# A nanobody against an Actinomycetota formate dehydrogenase

The starting design is a nanobody (VHH) that lays its three CDRs and part of its framework against a largely helical patch of the target, a formate dehydrogenase sequence from Actinomycetota that may be just one domain of the enzyme.

Target: MITERLVAMANQIALGVPDRRHVSEQVAVHLRSFWAPSMIDELAAYAPAHEGELQPEVLAALAVLRPQEVSHG

Starting design: EVQLVESGGGLVQPGGSLRLSCAASGFTFSDDFMSWVRQAPGKGLEWVATIFDDGDFTDYVDSVKGRFTISRDNAKKSLYLQMNSLRAEDTAVYYCAKMAVSPSLGFYRGQGTLVTVSS

Structure prediction before any mutation:
């Protein structure tokens, strides 16, 4: 399944950011610039049920890239 | 060390074609997903196309679908972008990029190759 590859790639991106003060921002910029939107969509759909598999900075970046649309009025 | 070197850019008339190449070294090319991105003068980066490591999946930004084809040759460690029916709005510096992270964000793309579409 492609999702396992996306998780691994996103985590590697986060771990590779030199400036540890801006990791989530840099992850968001990288994904927005280089990933197909469908790959971001797939990872964002996967993440809520699997947060333990993703670096915290990846989760933060996904929240910026795909803000939560679910609302209970 | 990761190196990506783009080539094949130039000046072309609207409706024309170009084939961009990207030579990769310093990583296991066949294990990485690759993308082309472009930057028009004074604009931000725009994702253009992505290809999976085995070539079984490709995707394109809507504005280039049907005109551009991303491909790769893993034996030659090379990535390609065939650009047909070029338009003025395709004018940009084109970069190839690996999607999996190295320690530095500066090694995700090469220096770029300029494509100018003009009469």
């Amino acid at each position: 399944m492609i999702t396992e590859r996306l998780v691994a790639m996103a985590n590697q991106i986060a771990l590779g950011v030199p400036d540890r003060r801006h990791v989530s921002e840099q992850v968001a910029v990288h994904l927005r610039s280089f990933w197909a939107p469908s790959m971001i969509d797939e990872l964002a759909a996967y993440a809520p049920a699997h947060e333990g598999e993703l670096q915290p900075e990846v989760l933060a970046a996904l929240a910026v890239l795909r803000p939560q649309e679910v609302s209970h009025g | 060390e990761v190196q990506l070197v783009e080539s094949g850019g130039g000046l072309v008339q609207p409706g024309g074609s170009l084939r961009l190449s990207c030579a990769a070294s310093g990583f296991t090319f066949s294990d990485d997903f690759m993308s082309w991105v472009r930057q028009a003068p004074g604009k931000g980066l725009e994702w253009v196309a992505t290809i999976f490591d085995d070539g079984d999946f490709t995707d394109y930004v809507d504005s280039v679908k049907g005109r551009f084809t991303i491909s790769r040759d893993n034996a030659k460690k090379s990535l390609y972008l065939q650009m047909n029916s070029l338009r003025a709005e395709d004018t940009a510096v084109y970069y190839c990029a690996k999607m999996a992270v190295s320690p530095s964000l500066g090694f995700y793309r090469g220096q770029g190759t300029l494509v100018t579409v003009s009469s």

Numbering runs sequentially along each chain, with no antibody scheme. The binder's Phe33, Phe52 and Met99 gather around target Met39, while its Ser35, Val37, Trp47 and Ala97 surround target Phe34. Binder Asp53 forms a salt bridge with target Arg5.

All structures and binding effects here come from computation, not experiment. Each design mutates the working design, meaning the best one so far.

## CDR3 and the end of CDR2

The first mutation is Val101→Phe, at a CDR3 valine resting against target Gln12. It ranks better and becomes the working design. The ring reaches target Ile13 and Gly16, probably covering more nonpolar surface.

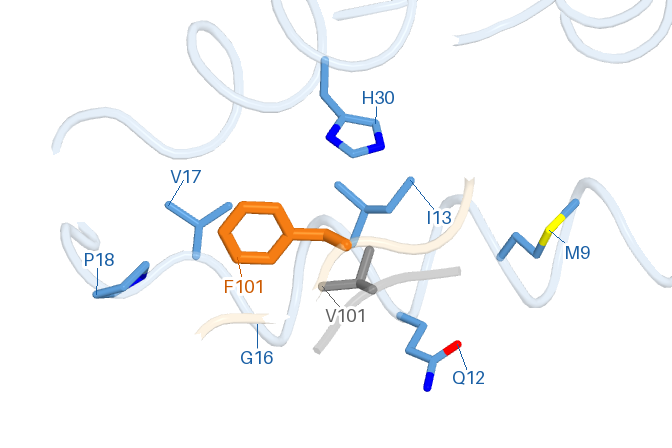
Val101→Phe near target Gln12, Ile13 and Gly16, with the old side chain gray, the new one orange and target residues blue. In every panel, a dashed line is a polar contact in that particular model; some don't hold up in repeat predictions, and the text doesn't count them.

Asp59→Gly changes a CDR2 residue that grazes target Ala36 and Ser38. Predicted affinity decreases, so Asp59 stays. Glycine makes no lasting contact, suggesting that even this light polar touch is useful, or that the backbone becomes too flexible.

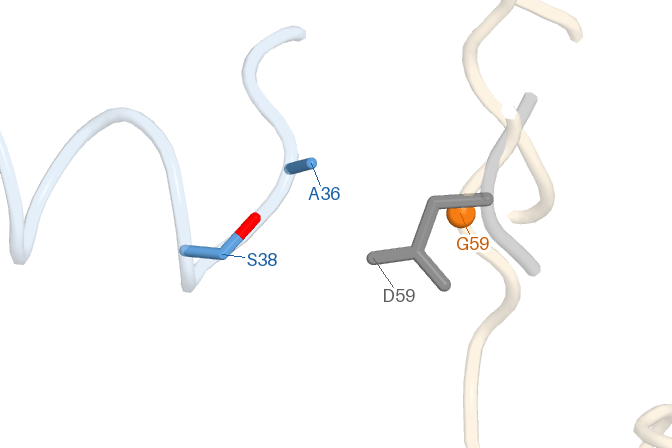
Asp59→Gly beside target Ala36 and Ser38.

## The central contacts of CDR1 and CDR3

The next design combines Phe33→Trp, Thr58→Ile, Met99→Leu and Phe101→Val. Beforehand, Phe33 touches target Ile2, Arg5, Met9 and Met39, Thr58 has no steady partner, and Phe101 covers target Ile13 and Gly16. Met99 lies against target Trp35 and Met39, with backbone hydrogen bonds to His30 and Trp35.

The combination outperforms in silico and is carried forward. Trp33 trades target Ile2 for Leu6, and Leu99 meets target Phe34 and Trp35 while keeping the His30 bond. Ile58 and Val101 make little or no contact, but binder Asp54 and Asp56 gain salt bridges to target Arg5. Packing and charge pairing may both help, though no single mutation can be credited.

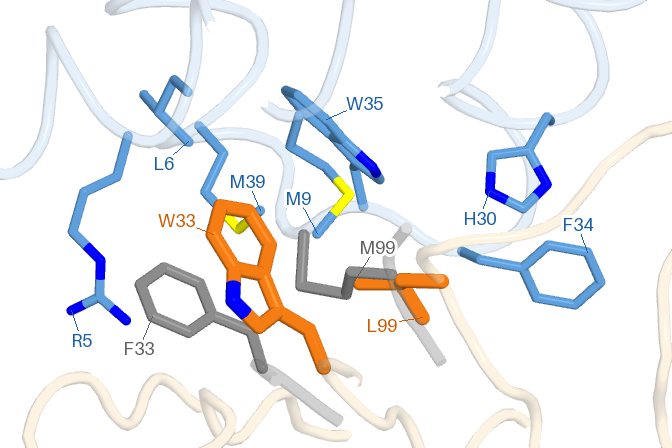
Met99→Leu and Phe33→Trp among target Arg5, Leu6, Phe34, Trp35 and Met39.

Leu99→Thr replaces the leucine lying against target Phe34 and Trp35. The result is a predicted loss, and leucine is retained. Threonine keeps target His30 and Trp35 but loses Phe34, probably because it is too short and polar for this aromatic patch.

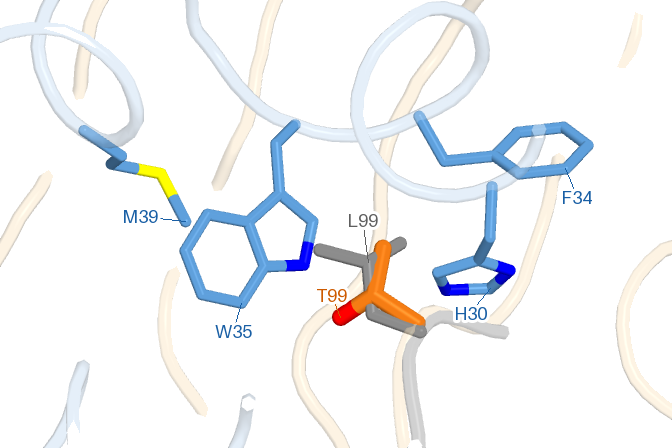
Leu99→Thr near target His30, Phe34 and Trp35.

Trp33→Phe restores the original ring where tryptophan covers target Arg5, Leu6, Met9 and Met39. It ranks about the same, and Trp33 stays. Phenylalanine loses Arg5 but holds the hydrophobic partners, which may be what matters most here.

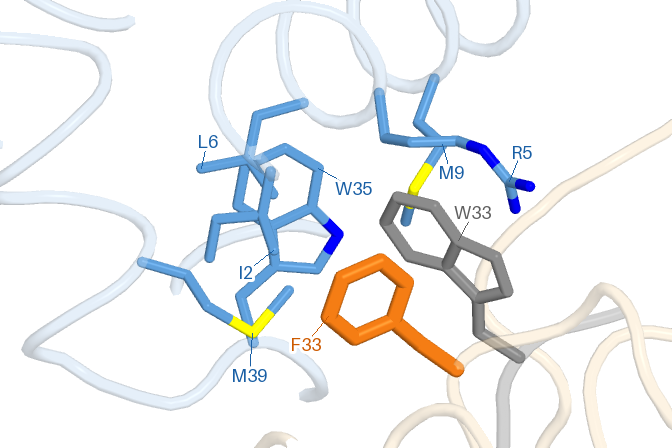
Trp33→Phe against target Arg5, Leu6, Met9 and Met39.

## The outer part of CDR3

Phe107→Glu puts an acid in place of a ring that contacts target Gln26 and His30. This design ranks worse and is dropped. Glutamate finds no stable partner, so lost aromatic packing is the likely cost.

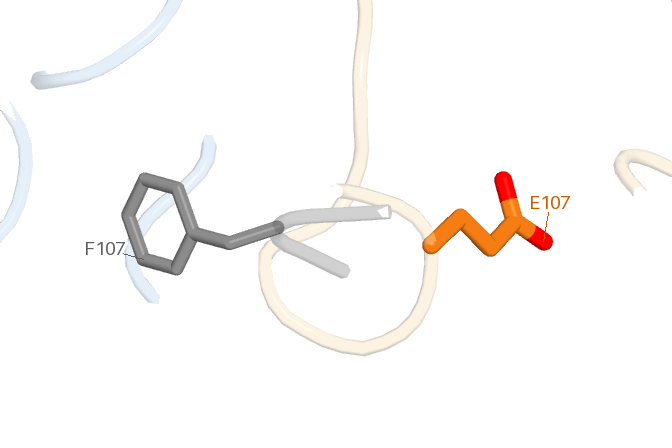
Phe107→Glu, with the old binder overlaid on the new pose and no target residue near enough to draw.

Pro103→Arg alters a residue that only brushes target Gly16. Predicted affinity increases, and Arg103 joins the working design. Arginine merely skims target Gly16 and Pro18, so the contacts do not explain the gain.

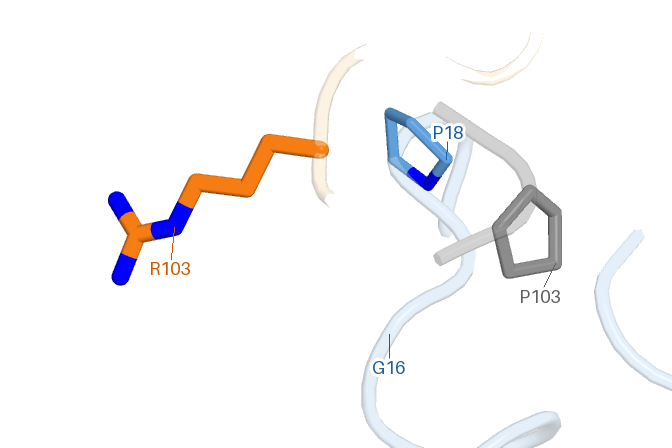
Pro103→Arg near target Gly16 and Pro18, with the old binder overlaid on the new pose.

## Around target Phe34, Trp35 and Met39

Trp33→Phe, Leu99→Glu, Ser102→Gly and Arg103→Pro come together. Trp33 covers the patch around target Met9, Leu99 meets target Phe34 and Trp35, and Ser102 and Arg103 lightly touch target Gly16 and Pro18. The predicted loss is large, and none is kept.

Glu99 hydrogen-bonds to target His30 and Trp35, but binder Ser35 loses its bond to target Phe34, and binder Asp53 its salt bridge. Burying a charge beside target Met9 and Ile13 may be costly, although this design cannot separate the causes.

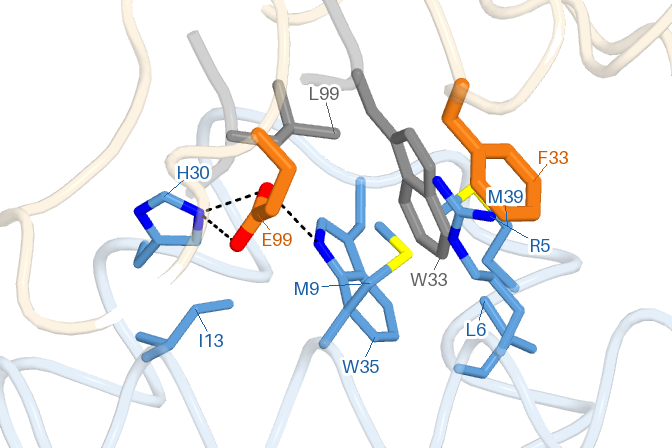
Trp33→Phe and Leu99→Glu near target Met9, Ile13, His30 and Trp35.

Another combination is Phe52→Glu, Phe57→Leu, Ala97→Ser and Leu99→Ile. Both phenylalanines cover target Ile2 and Met39, with Phe52 also on Arg5, while Ala97 and Leu99 contact target Phe34. It ranks far worse and is set aside.

Ser97 and Ile99 still reach target Phe34, but Glu52 and Leu57 both lose Met39, and binder Asp56 loses its salt bridge. Stripping CDR2 of these rings is a plausible cause, though not an isolated one.

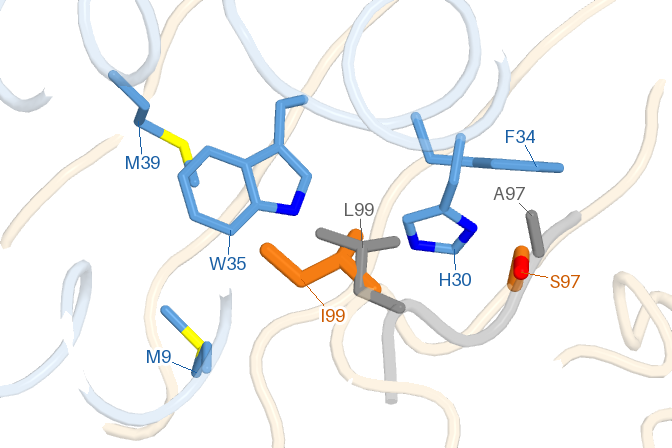
Leu99→Ile and Ala97→Ser near target Met9, His30, Phe34 and Trp35.

Ala97→Phe enlarges a small side chain sitting against target Phe34. Predicted affinity decreases sharply, so alanine remains. The new ring touches target His30 and Phe34, yet binder Leu99 loses its backbone bond to His30. The bulk probably displaces neighboring contacts.

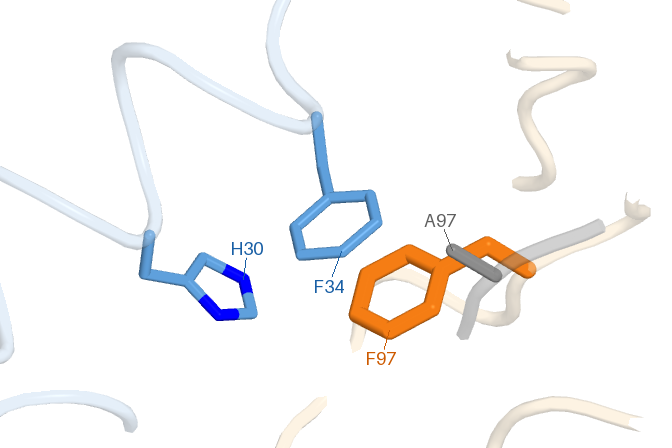
Ala97→Phe beside target His30 and Phe34.

## The CDR1 and CDR2 face

Asp54→Gly removes a CDR2 acid paired with target Arg5. The ranking is essentially unchanged, and the working design keeps Asp54. Glycine makes no steady contact, but binder Asp53 and Asp56 presumably satisfy the arginine well enough.

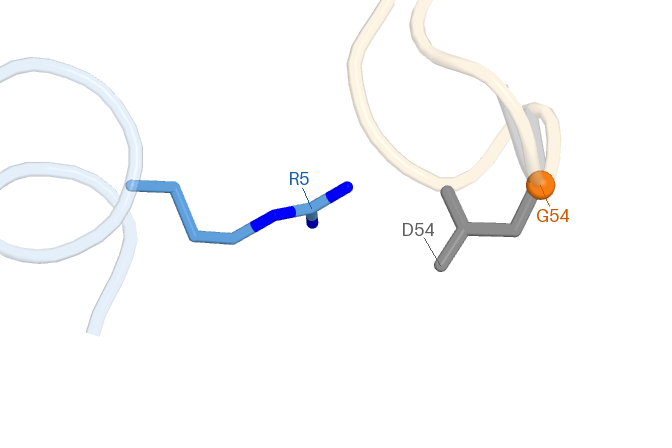
Asp54→Gly near target Arg5.

Ser35→Phe replaces the serine that hydrogen-bonds to the backbone of target Phe34. It underperforms badly in silico and is discarded. The binder cannot be placed reliably, so there are no contacts to interpret, but the ring lacks a hydroxyl and may not fit.

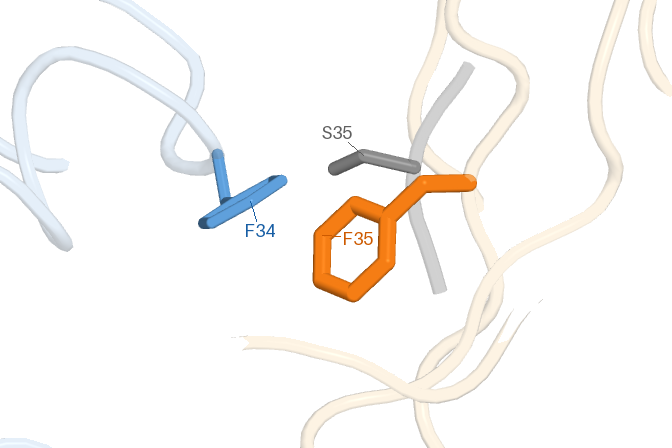
Ser35→Phe beside target Phe34.

Trp33→Tyr offers a different aromatic to the patch formed by target Arg5, Leu6, Met9 and Met39. It ranks worse, leaving Trp33 in place. Tyrosine keeps Arg5 and Met9 but loses Leu6 and Met39. Since phenylalanine is tolerated, the hydroxyl seems ill suited to this greasy surface.

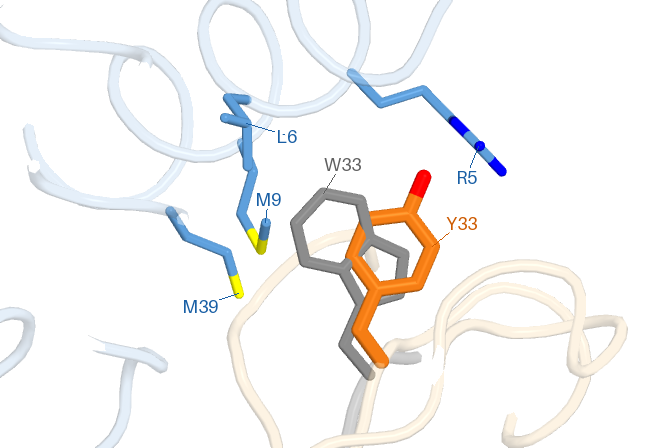
Trp33→Tyr near target Arg5, Leu6, Met9 and Met39.

Ser35→Met swaps the serine bonded to target Phe34 for a long, flexible side chain. A large predicted loss follows, and serine stays. As with phenylalanine, no trustworthy binding pose emerges, suggesting that the site needs small size, the hydrogen bond, or both.

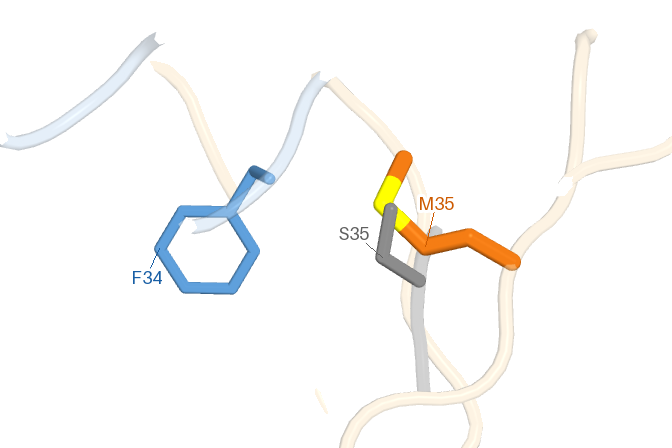
Ser35→Met beside target Phe34.

Trp33→Met exchanges the ring spanning target Arg5, Leu6, Met9 and Met39 for a nonpolar chain. Predicted affinity decreases, and the mutation is dropped. Methionine loses Leu6 and Met39 just as tyrosine does, so a broad, largely nonpolar ring appears to matter beyond hydrophobicity alone.

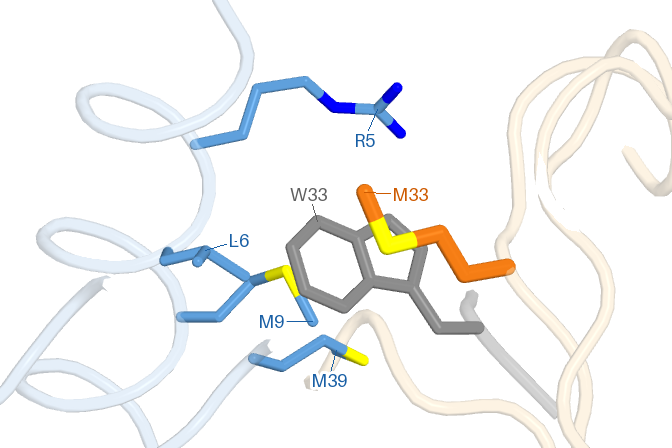
Trp33→Met near target Arg5, Leu6, Met9 and Met39.

Asp53→Trp replaces another of the acids salt-bridged to target Arg5. This ranks far worse, so Asp53 is kept. The modelled pose is too uncertain to read, and either the missing charge or the added bulk could be responsible.

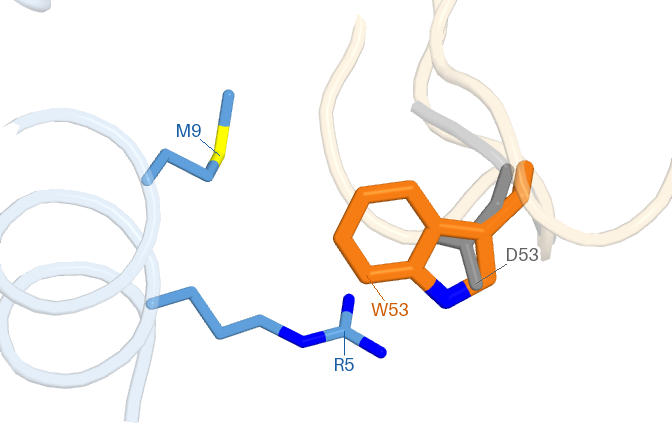
Asp53→Trp near target Arg5 and Met9.

## The CDR3 tip

Ser102→Gly, now on its own, removes a side chain at a position that skims target Gly16 and Pro18. The design underperforms by a wide margin in silico and is rejected. Gly102 grazes target Gln12 instead, and binder Leu99, Ala100 and Val101 lose contacts with target His30, Met9 and Gly16, respectively. Serine probably helps hold the loop's shape, and its removal could also account for much of the loss in the earlier combination containing it.

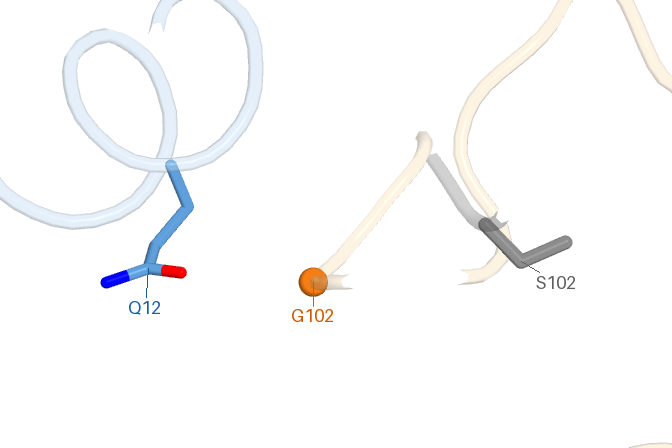
Ser102→Gly near target Gln12, with the old binder overlaid on the new pose.

## The whole interface

The best design overall is the one that introduces Arg103. It differs from the start by Phe33→Trp, Thr58→Ile, Met99→Leu and Pro103→Arg, ranks far better, and has a confidently predicted interface.

Final design: EVQLVESGGGLVQPGGSLRLSCAASGFTFSDDWMSWVRQAPGKGLEWVATIFDDGDFIDYVDSVKGRFTISRDNAKKSLYLQMNSLRAEDTAVYYCAKLAVSRSLGFYRGQGTLVTVSS

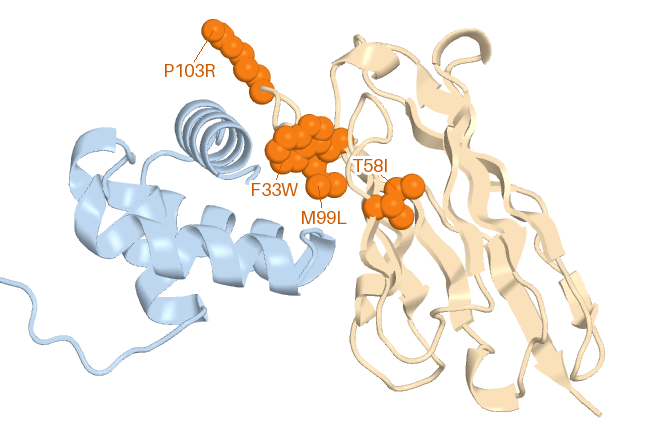
The final complex, with the target pale blue, the binder pale orange and side chains that differ from the start as orange spheres.

The predictions favor aromatic cover for the target's Ile2, Leu6, Met9 and Met39: tryptophan or phenylalanine at binder position 33, supported by Phe52 and Phe57. They also favor CDR2 acids around target Arg5, with Asp53 retained and Asp54 dispensable.

Around target Phe34, the preferred binder keeps small Ser35 and Ala97 beside hydrophobic Val37, Trp47 and Leu99. Farther along CDR3, the predictions favor Ser102, Arg103 and Phe107. They argue against bulk at binder positions 35, 53 and 97, tyrosine or methionine at 33, threonine and possibly a charge at 99, glutamate at 107, and glycine at 59 or 102, even though those last positions touch the target only modestly.